The target is a DUF3137 domain-containing protein from Alphaproteobacteria.

Target sequence: MNEAALAVAAGGVGALFWAHNRDRRRAIARRQSVFDNCRGLLKDAEKCGDGRGYPELHGQHHEHPVQLALINDTVQLRKLPILWVSVTLQRPLPHWPGALDIMIRPTNTEYYSPHSSLADGLPTPEGWDADAVIRCEDRVRLAPHLDRLTPHVCEFLSDGRGKNMLITPRGVRLIWRVEESRRGHYLAMRQPLYENEQLDRGQMQRLLDIAHGLASDLGKEIH

Starting binder: MREREELAKLKAKVLRDFLDVLISGRGEEKFERRLFKYLRIAERYPEFRDEAYKIFFAYLRRRRR

Predicted starting complex, target first:
Amino acid sequence: MNEAALAVAAGGVGALFWAHNRDRRRAIARRQSVFDNCRGLLKDAEKCGDGRGYPELHGQHHEHPVQLALINDTVQLRKLPILWVSVTLQRPLPHWPGALDIMIRPTNTEYYSPHSSLADGLPTPEGWDADAVIRCEDRVRLAPHLDRLTPHVCEFLSDGRGKNMLITPRGVRLIWRVEESRRGHYLAMRQPLYENEQLDRGQMQRLLDIAHGLASDLGKEIH
Amino acid sequence: MREREELAKLKAKVLRDFLDVLISGRGEEKFERRLFKYLRIAERYPEFRDEAYKIFFAYLRRRRR
């Protein structure tokens, strides 16, 4: 191999290395920008993370702590990866008697939820999405409260992107689909590529309002 | 013997810790400590073992964001 051939080979390796590092930096920048449209949604907002993965956004909504986080879900059977957002509102619900979890088409692979670990279940009320499945800690204690959830569940599920709602005596959590990975990139690279990772401000406001309205209703005594 | 009763109590505590982590984002060290204790004992009791592994795999997935 002559000196010119070695130089061309070294140049080609260098170019591939540079392109790989450029693509990696661009991917990090995209992930770090997911909350750019969410400025001002939360009081005292703080972005947290390791600077490489998806950050979290912590703040307050109507005087209660809220956390927004991203879930890069590659564990779906026979489906492309999904980017979920979790919206978690911390608020004591002293009259809510235990954990209740609602999930659309559960497959026991939803690691982000306690759904499959809850011992009991309840029948899905008429008028809810028929694919919704309810698990809970104790159906005797929770059944009398179930109809209180109807307006909130129906609103949450109405856009076809709601996956999961968790209600506990300490707060509520929503899981919602941001984006589905592009098929071509995933098949080639075995890594998800989400075409638009930035969270839409209006949709995030809607999710915060749903969580707040739900928690406010459940904070009321029933007699 | 008494280990089954201890496992039932420990399972309840682990689930409560898991819920607290999911809602507050805090308490992960306490959750981990009790989860590993639960896993160690539950390995010997099939009725607890499968549930324990399910929680453990959820924990692993959360750590690998």

None of these binders has been made or assayed; all structures and binding effects are computed.

## Design 1

The starting binder, the first template, receives D20Y/L22S/A58V/R65Y. Its Asp20 forms a salt bridge with target Arg170, while Leu22 rests on target Pro114, Ala58 lies against target Tyr111, and Arg65 grazes target Glu56. Predicted affinity falls sharply, and the template is kept. No reliable binding mode emerges. Losing both a charge pair and a nonpolar contact could be responsible, but the four mutations cannot be separated.

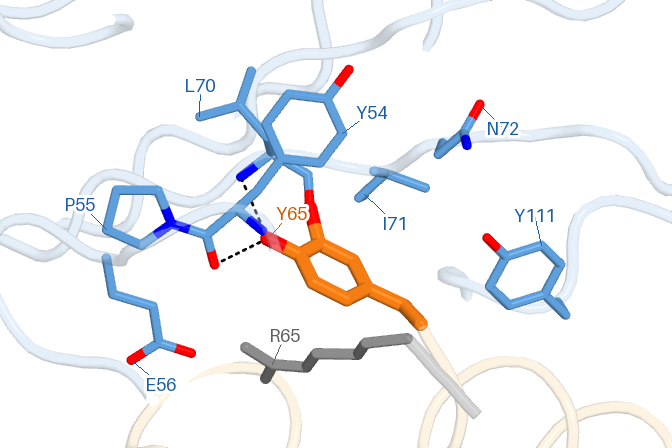
R65Y near target Glu56, Asn72 and Tyr111, with the old side chain in gray, the new one in orange and target residues in blue. Dashes in these pictures mark polar contacts in a single prediction; the text follows the consensus of the predictions, so the two can differ.

## Design 2

R26K/A58E changes a binder loop arginine that skims target Gln90 and the helix 3 alanine against target Tyr111. The pair is strongly disfavored by the calculation and is dropped. Lys26 makes no consistent contact, Glu58 still meets Tyr111, and binder Lys54 gains a hydrogen bond to target Ser116. These contacts do not explain the loss, though a larger, charged residue may fit poorly at position 58.

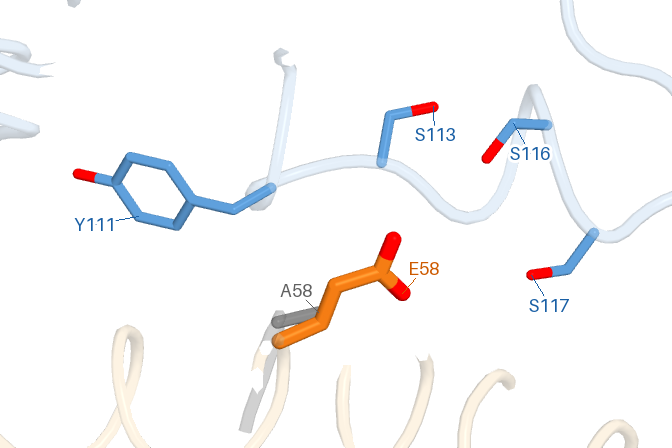
A58E with target Tyr111, Ser113, Ser116 and Ser117.

## Design 3

L15I alters a helix 1 leucine that lies against target Ser117. Computed binding is essentially unchanged, so the template stays. Ile15 keeps the contact, suggesting that either isomer suits this spot. Binder Arg16 also approaches the like-charged target Arg141, at no evident net cost.

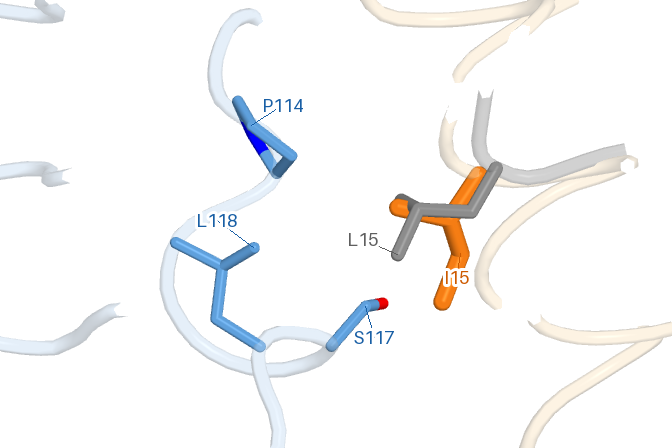
L15I with target Pro114, Ser117 and Leu118.

## Design 4

R61E reverses the charge of a helix 3 residue that contacts target Val75 and Tyr111. The design performs on a par with the template in silico and is not adopted. Glu61 retains Tyr111, while binder Phe57 takes over the Val75 contact. Positive charge therefore seems dispensable here.

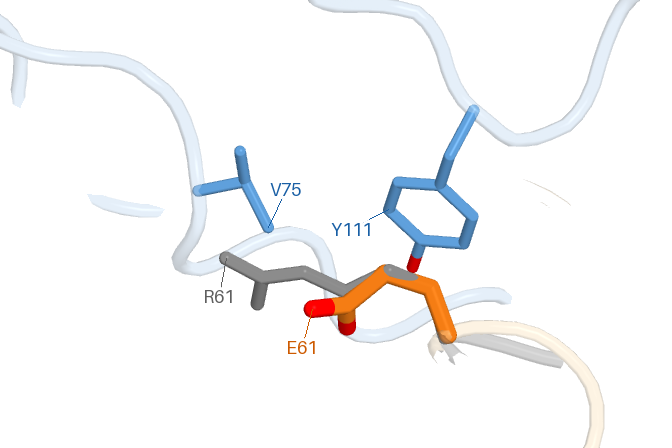
R61E with target Val75 and Tyr111.

## Design 5

L19I replaces the helix 1 leucine nestled against target Ala99, Pro114 and Leu166. Predicted affinity rises, and this design becomes the template. Ile19 keeps Pro114 and trades the other two for target Thr168, while binder Leu22 now leans on target Arg173. The different branching may let the helix settle more comfortably on this largely nonpolar patch.

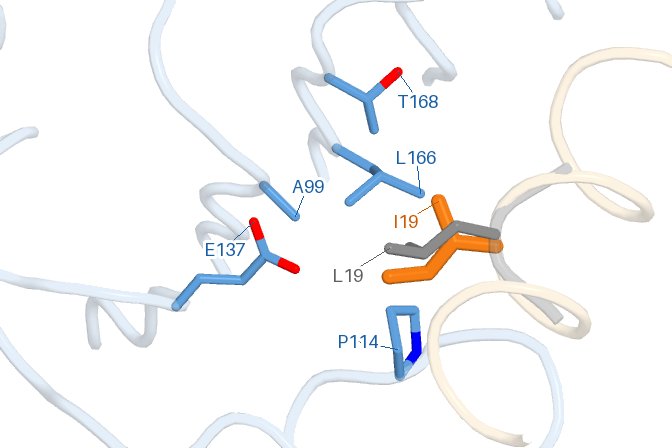
L19I with target Ala99, Pro114, Leu166 and Thr168.

## Design 6

L22S/R61M removes the binder leucine lying on target Arg173 and the arginine that hydrogen-bonds to target Thr74 and touches target Val75 and Tyr111. Computed binding holds level, and neither mutation is retained. Ser22 only brushes its surroundings, and Met61 keeps just Tyr111. Binder Ile23 gains contacts with target Thr88 and Leu166, which may compensate for the smaller residue beside it.

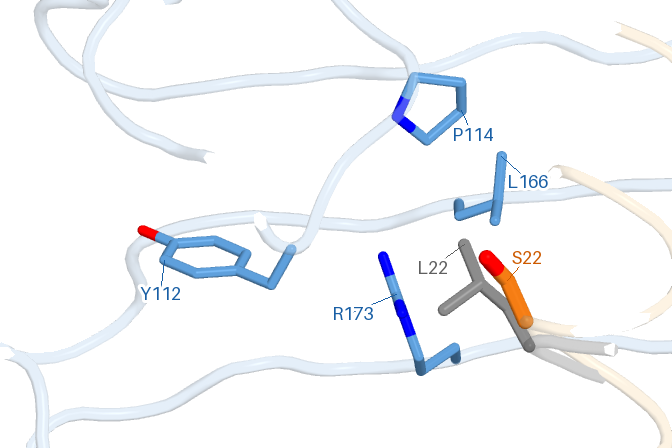
L22S with target Tyr112, Pro114, Leu166 and Arg173.

## Design 7

F18Y adds a hydroxyl to the helix 1 ring that covers target Ser113 and Pro114. The calculation shows no clear preference, leaving the template in place. Tyr18 hydrogen-bonds to the backbone of target Tyr111, binder Leu22 shifts from target Arg173 to Pro114, and binder Ile23 reaches target Thr88. The new bond may simply offset the ring's lost packing.

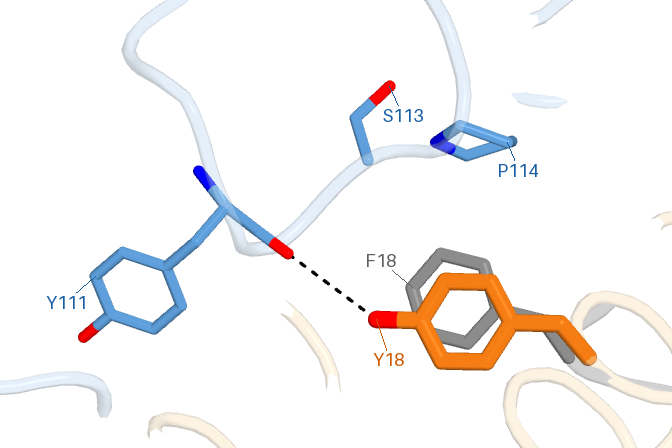
F18Y with target Tyr111, Ser113 and Pro114.

## Design 8

L22H puts an imidazole in place of the binder leucine on target Arg173. Computed binding goes down steeply, and the mutation is rejected. The binder can no longer be placed with confidence. Since serine was tolerated in Design 6, polarity alone is an unlikely cause; a rigid, polar ring may be hard to accommodate beside Arg173.

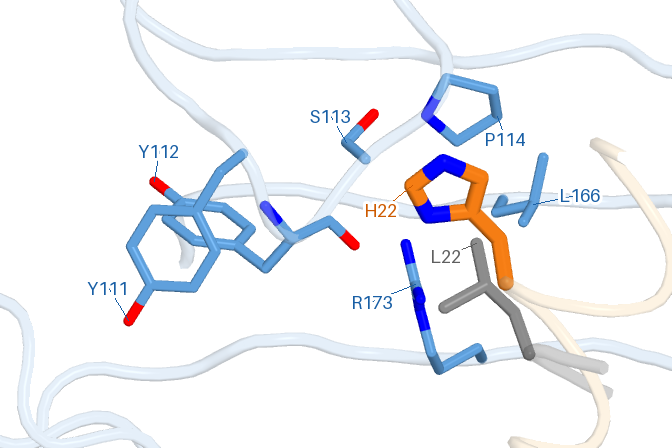
L22H with target Tyr112, Pro114, Leu166 and Arg173.

## Design 9

S24Y enlarges a helix 1 serine that has only glancing contact with target Gln90. It underperforms in silico and is set aside. Tyr24 lies against Gln90 and target Arg170, and the backbone of binder Ile23 hydrogen-bonds to Gln90. However, Ile23 loses target Thr168 and Val172, and binder Glu51 loses its hydrogen bond to target Ser117. The ring apparently buys new contacts by disturbing more useful ones.

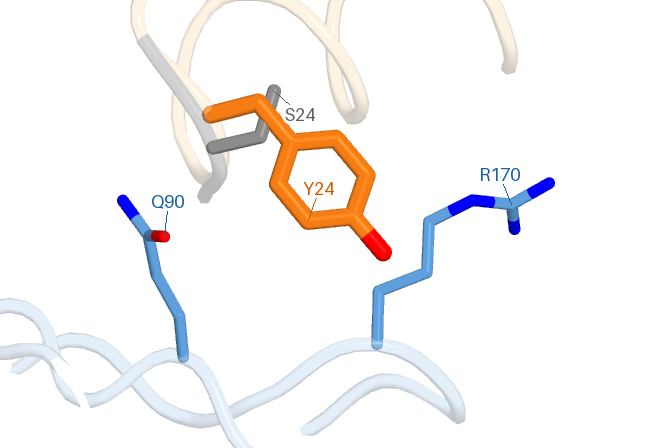
S24Y with target Gln90 and Arg170.

## Design 10

L22I/E51D changes the binder leucine on target Arg173 and shortens the helix 3 glutamate that touches and hydrogen-bonds to target Ser117. The combination is computed to be favorable, and both mutations enter the template. Ile22 stays on Arg173, and Asp51 preserves the hydrogen bond. Binder Arg61 gives up target Val75 but gains a hydrogen bond to target Tyr111. Less flexible side chains may hold the same contacts more cheaply, although neither mutation can be credited alone.

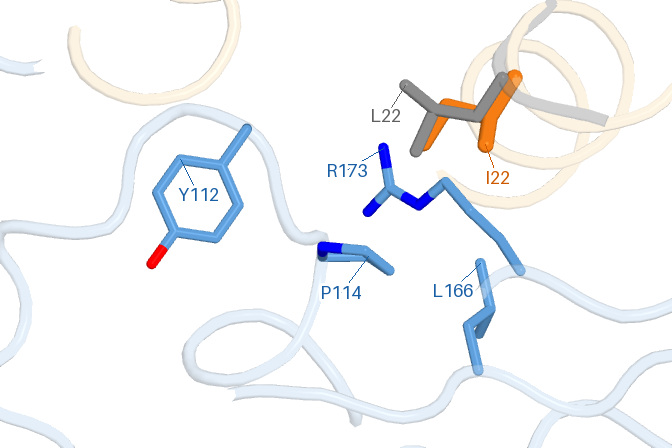
L22I with target Tyr112, Pro114, Leu166 and Arg173.

## Design 11

I22V/A58K trims the binder isoleucine on target Arg173 and lengthens the alanine that now only grazes target Tyr111. Predicted affinity falls, so the template stands. Val22 still meets Arg173, while Lys58 lies along Tyr111 and hydrogen-bonds to target Ser116 and the backbone of target Ser113. Binder Asp51 loses its bond to target Ser117, and binder Arg61 exchanges target Asn72 and Tyr111 for Thr74 and Val75. The long lysine may displace helix 3, though the valine could also contribute.

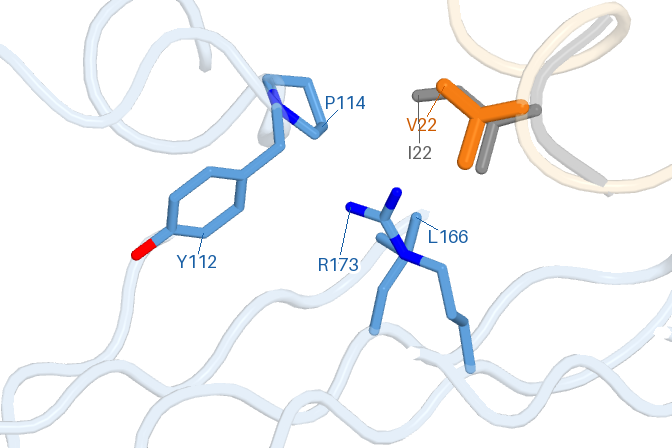
I22V with target Tyr112, Pro114, Leu166 and Arg173.

## Design 12

D20E/E47D lengthens the binder acid paired with target Arg170 and shortens one that has no regular target contact. Computed binding scarcely moves, and the template is unchanged. Glu20 maintains the salt bridge, Asp47 stays clear of the interface, and binder Leu15 slips off target Pro114. Either acid appears able to serve Arg170.

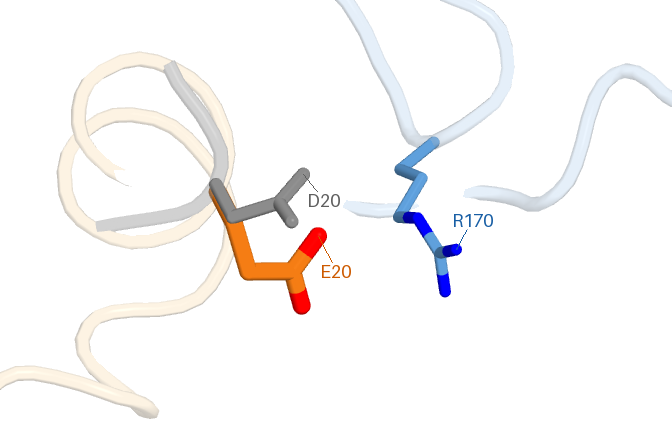
D20E with target Arg170.

## Design 13

A58R places an arginine where the binder's alanine lightly touches target Tyr111. It is computed to be highly unfavorable and is discarded. Arg58 contacts Tyr111 and hydrogen-bonds to target Ser116 and the backbones of target Asn108, Glu110 and Ser113. Meanwhile, binder Leu15 and Phe18 lose target Pro114, and binder Phe57 loses target Val75. This single mutation suggests that bulk at position 58 pries nonpolar contacts apart, a cost the added hydrogen bonds do not repay.

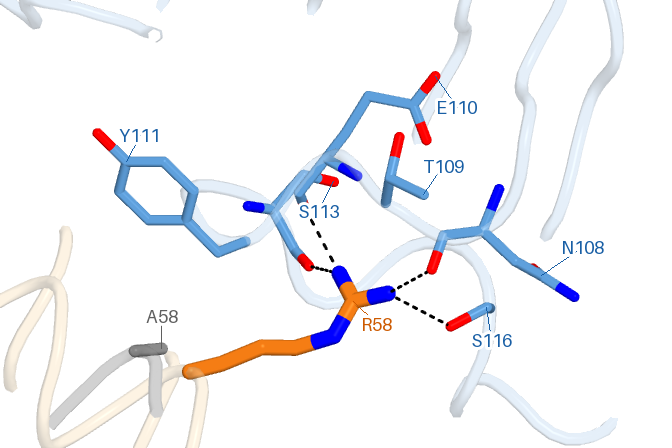
A58R with target Asn108, Glu110, Tyr111, Ser113 and Ser116.

## Design 14

I19M/D20E/F56E/A58S alters four binder residues. Ile19 sits on target Pro114 and Thr168, Asp20 pairs with target Arg170, Phe56 has no lasting target contact, and Ala58 skims target Tyr111. The design outperforms the template in silico and replaces it.

Met19 spans target Ala99, Pro114, Leu166 and Thr168, combining the contacts seen with leucine and isoleucine. Glu20 keeps the salt bridge, binder Glu56 stays off the target, and Ser58 hydrogen-bonds to the Tyr111 backbone. Binder Leu15 loses Pro114, and binder Ile23 loses Thr168. Fuller nonpolar coverage and a hydrogen bond with little added bulk are plausible reasons for the gain, but neither is tested alone.

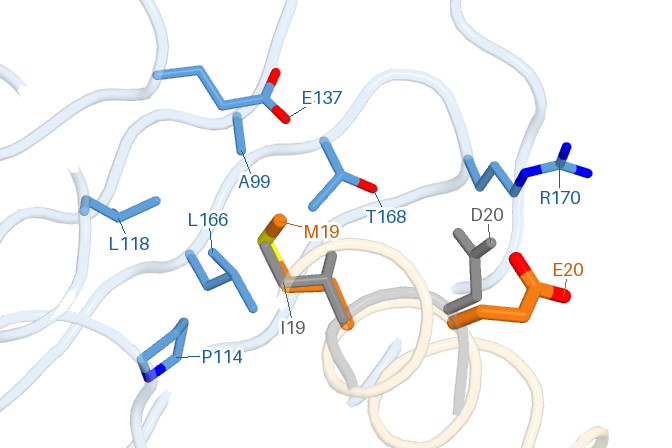
I19M/D20E with target Ala99, Pro114, Leu166, Thr168 and Arg170.

## Design 15

In L15P/E20L/I23S/R26E, the outgoing binder residues are Leu15, on target Ser117 and Leu118; Glu20, paired with target Arg170; Ile23, against target Gln90, Arg170, Gly171 and Val172; and Arg26, with no persistent contact. Computed binding goes down markedly, and the template is retained. The model finds no dependable arrangement of the complex. Proline may break helix 1, while leucine cannot form the salt bridge and serine offers little packing surface; any of these could contribute.

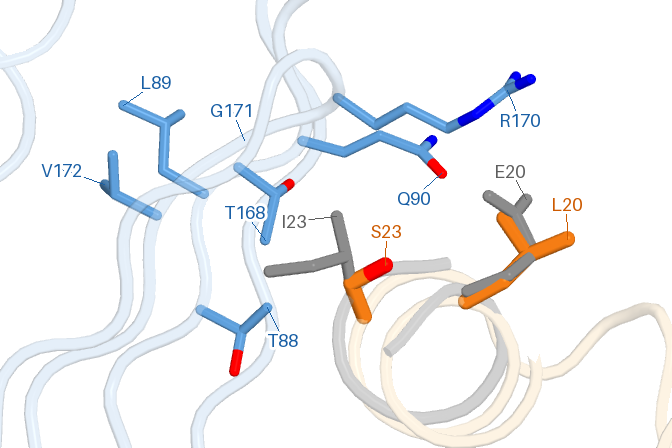
I23S/E20L laid onto the template's pose, with target Gln90, Arg170, Gly171 and Val172.

## Design 16

I23G/R26E/G27D/E43I removes the binder side chain lying against target Gln90, Arg170, Gly171 and Val172, and changes three residues without stable target contacts. The set is heavily disfavored by the calculation and is not carried forward. How it would dock is uncertain. Loss of Ile23 is the most direct explanation, though changes in the loop and helix 2 could also disturb the binder's fold.

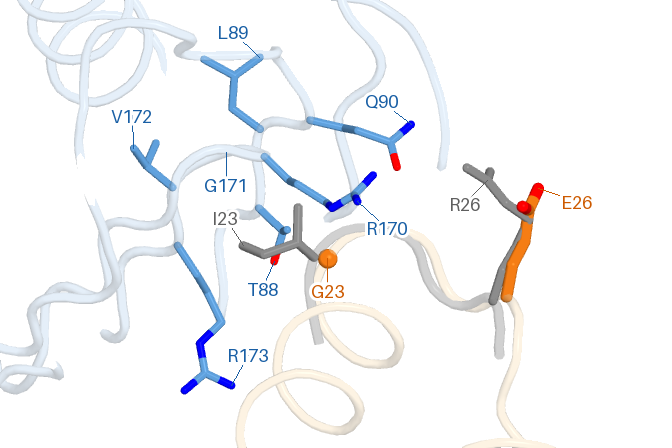
I23G/R26E laid onto the template's pose, with target Gln90, Arg170, Gly171 and Val172.

## Design 17

R16Q/E20L/F57L/R61M replaces binder Arg16 and Glu20, which form salt bridges with target Glu137 and Arg170, respectively. It also replaces Phe57, which rests on target Val75 and Tyr111, and Arg61, which hydrogen-bonds to Tyr111 and the target Asn72 backbone. Predicted affinity falls far below that of the template, which is kept. No trustworthy complex is obtained. Methionine at position 61 was tolerated in Design 6, so the lost salt bridges or aromatic ring are likelier causes.

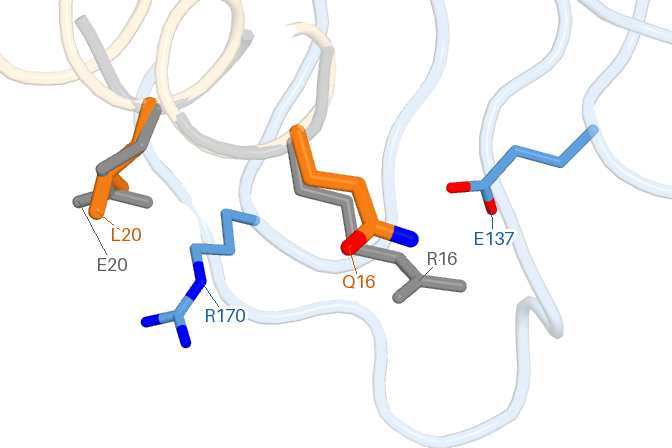
R16Q/E20L laid onto the template's pose, with target Glu137 and Arg170.

## Overall best and target preferences

Design 14 is the best overall, with a confidently modelled interface and much stronger predicted binding than the starting binder. Its net mutations are L19M/D20E/L22I/E51D/F56E/A58S.

Final binder: MREREELAKLKAKVLRDFMEVIISGRGEEKFERRLFKYLRIAERYPEFRDDAYKIEFSYLRRRRR

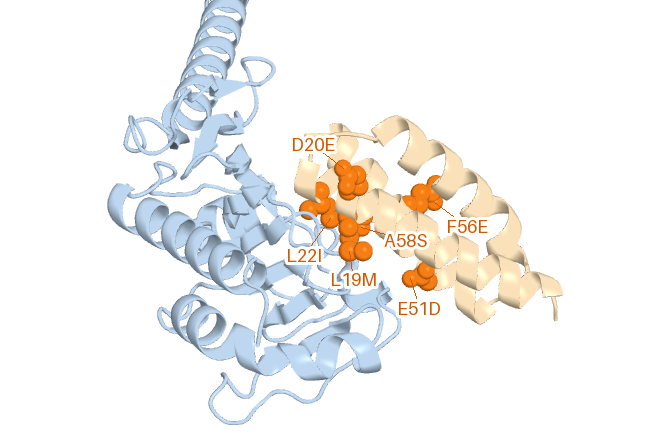
The final complex, with the target in pale blue, the binder in pale orange and side chains that differ from the start as orange spheres.

The predictions favor a nonpolar face on binder helix 1. Met19 covers the target patch of Ala99, Pro114, Leu166 and Thr168, flanked by Phe18 on target Pro114, Ile22 on target Leu166 and Arg173, and Ile23 on target Gln90 and Arg170 through Val172. Binder position 15 accepts leucine or isoleucine, and position 18 also accepts tyrosine. At the edges, the favored design pairs binder Arg16 with target Glu137 and an acid at position 20 with target Arg170. Every design lacking that acid fares poorly, although each carries other mutations.

On helix 3, the calculations favor a small residue at position 58, with serine reaching the target Tyr111 backbone. Binder Asp51 and Lys54 hydrogen-bond to target Ser117 and Ser116, and binder Phe57 covers target Val75 and Tyr111. Position 61 is comparatively permissive.

The predictions argue against long, charged side chains at binder position 58, histidine at 22 and tyrosine at 24. Less certainly, they also disfavor proline at 15 and shrinking Ile23. Extra hydrogen bonds are not expected to help when they come at the expense of established packing.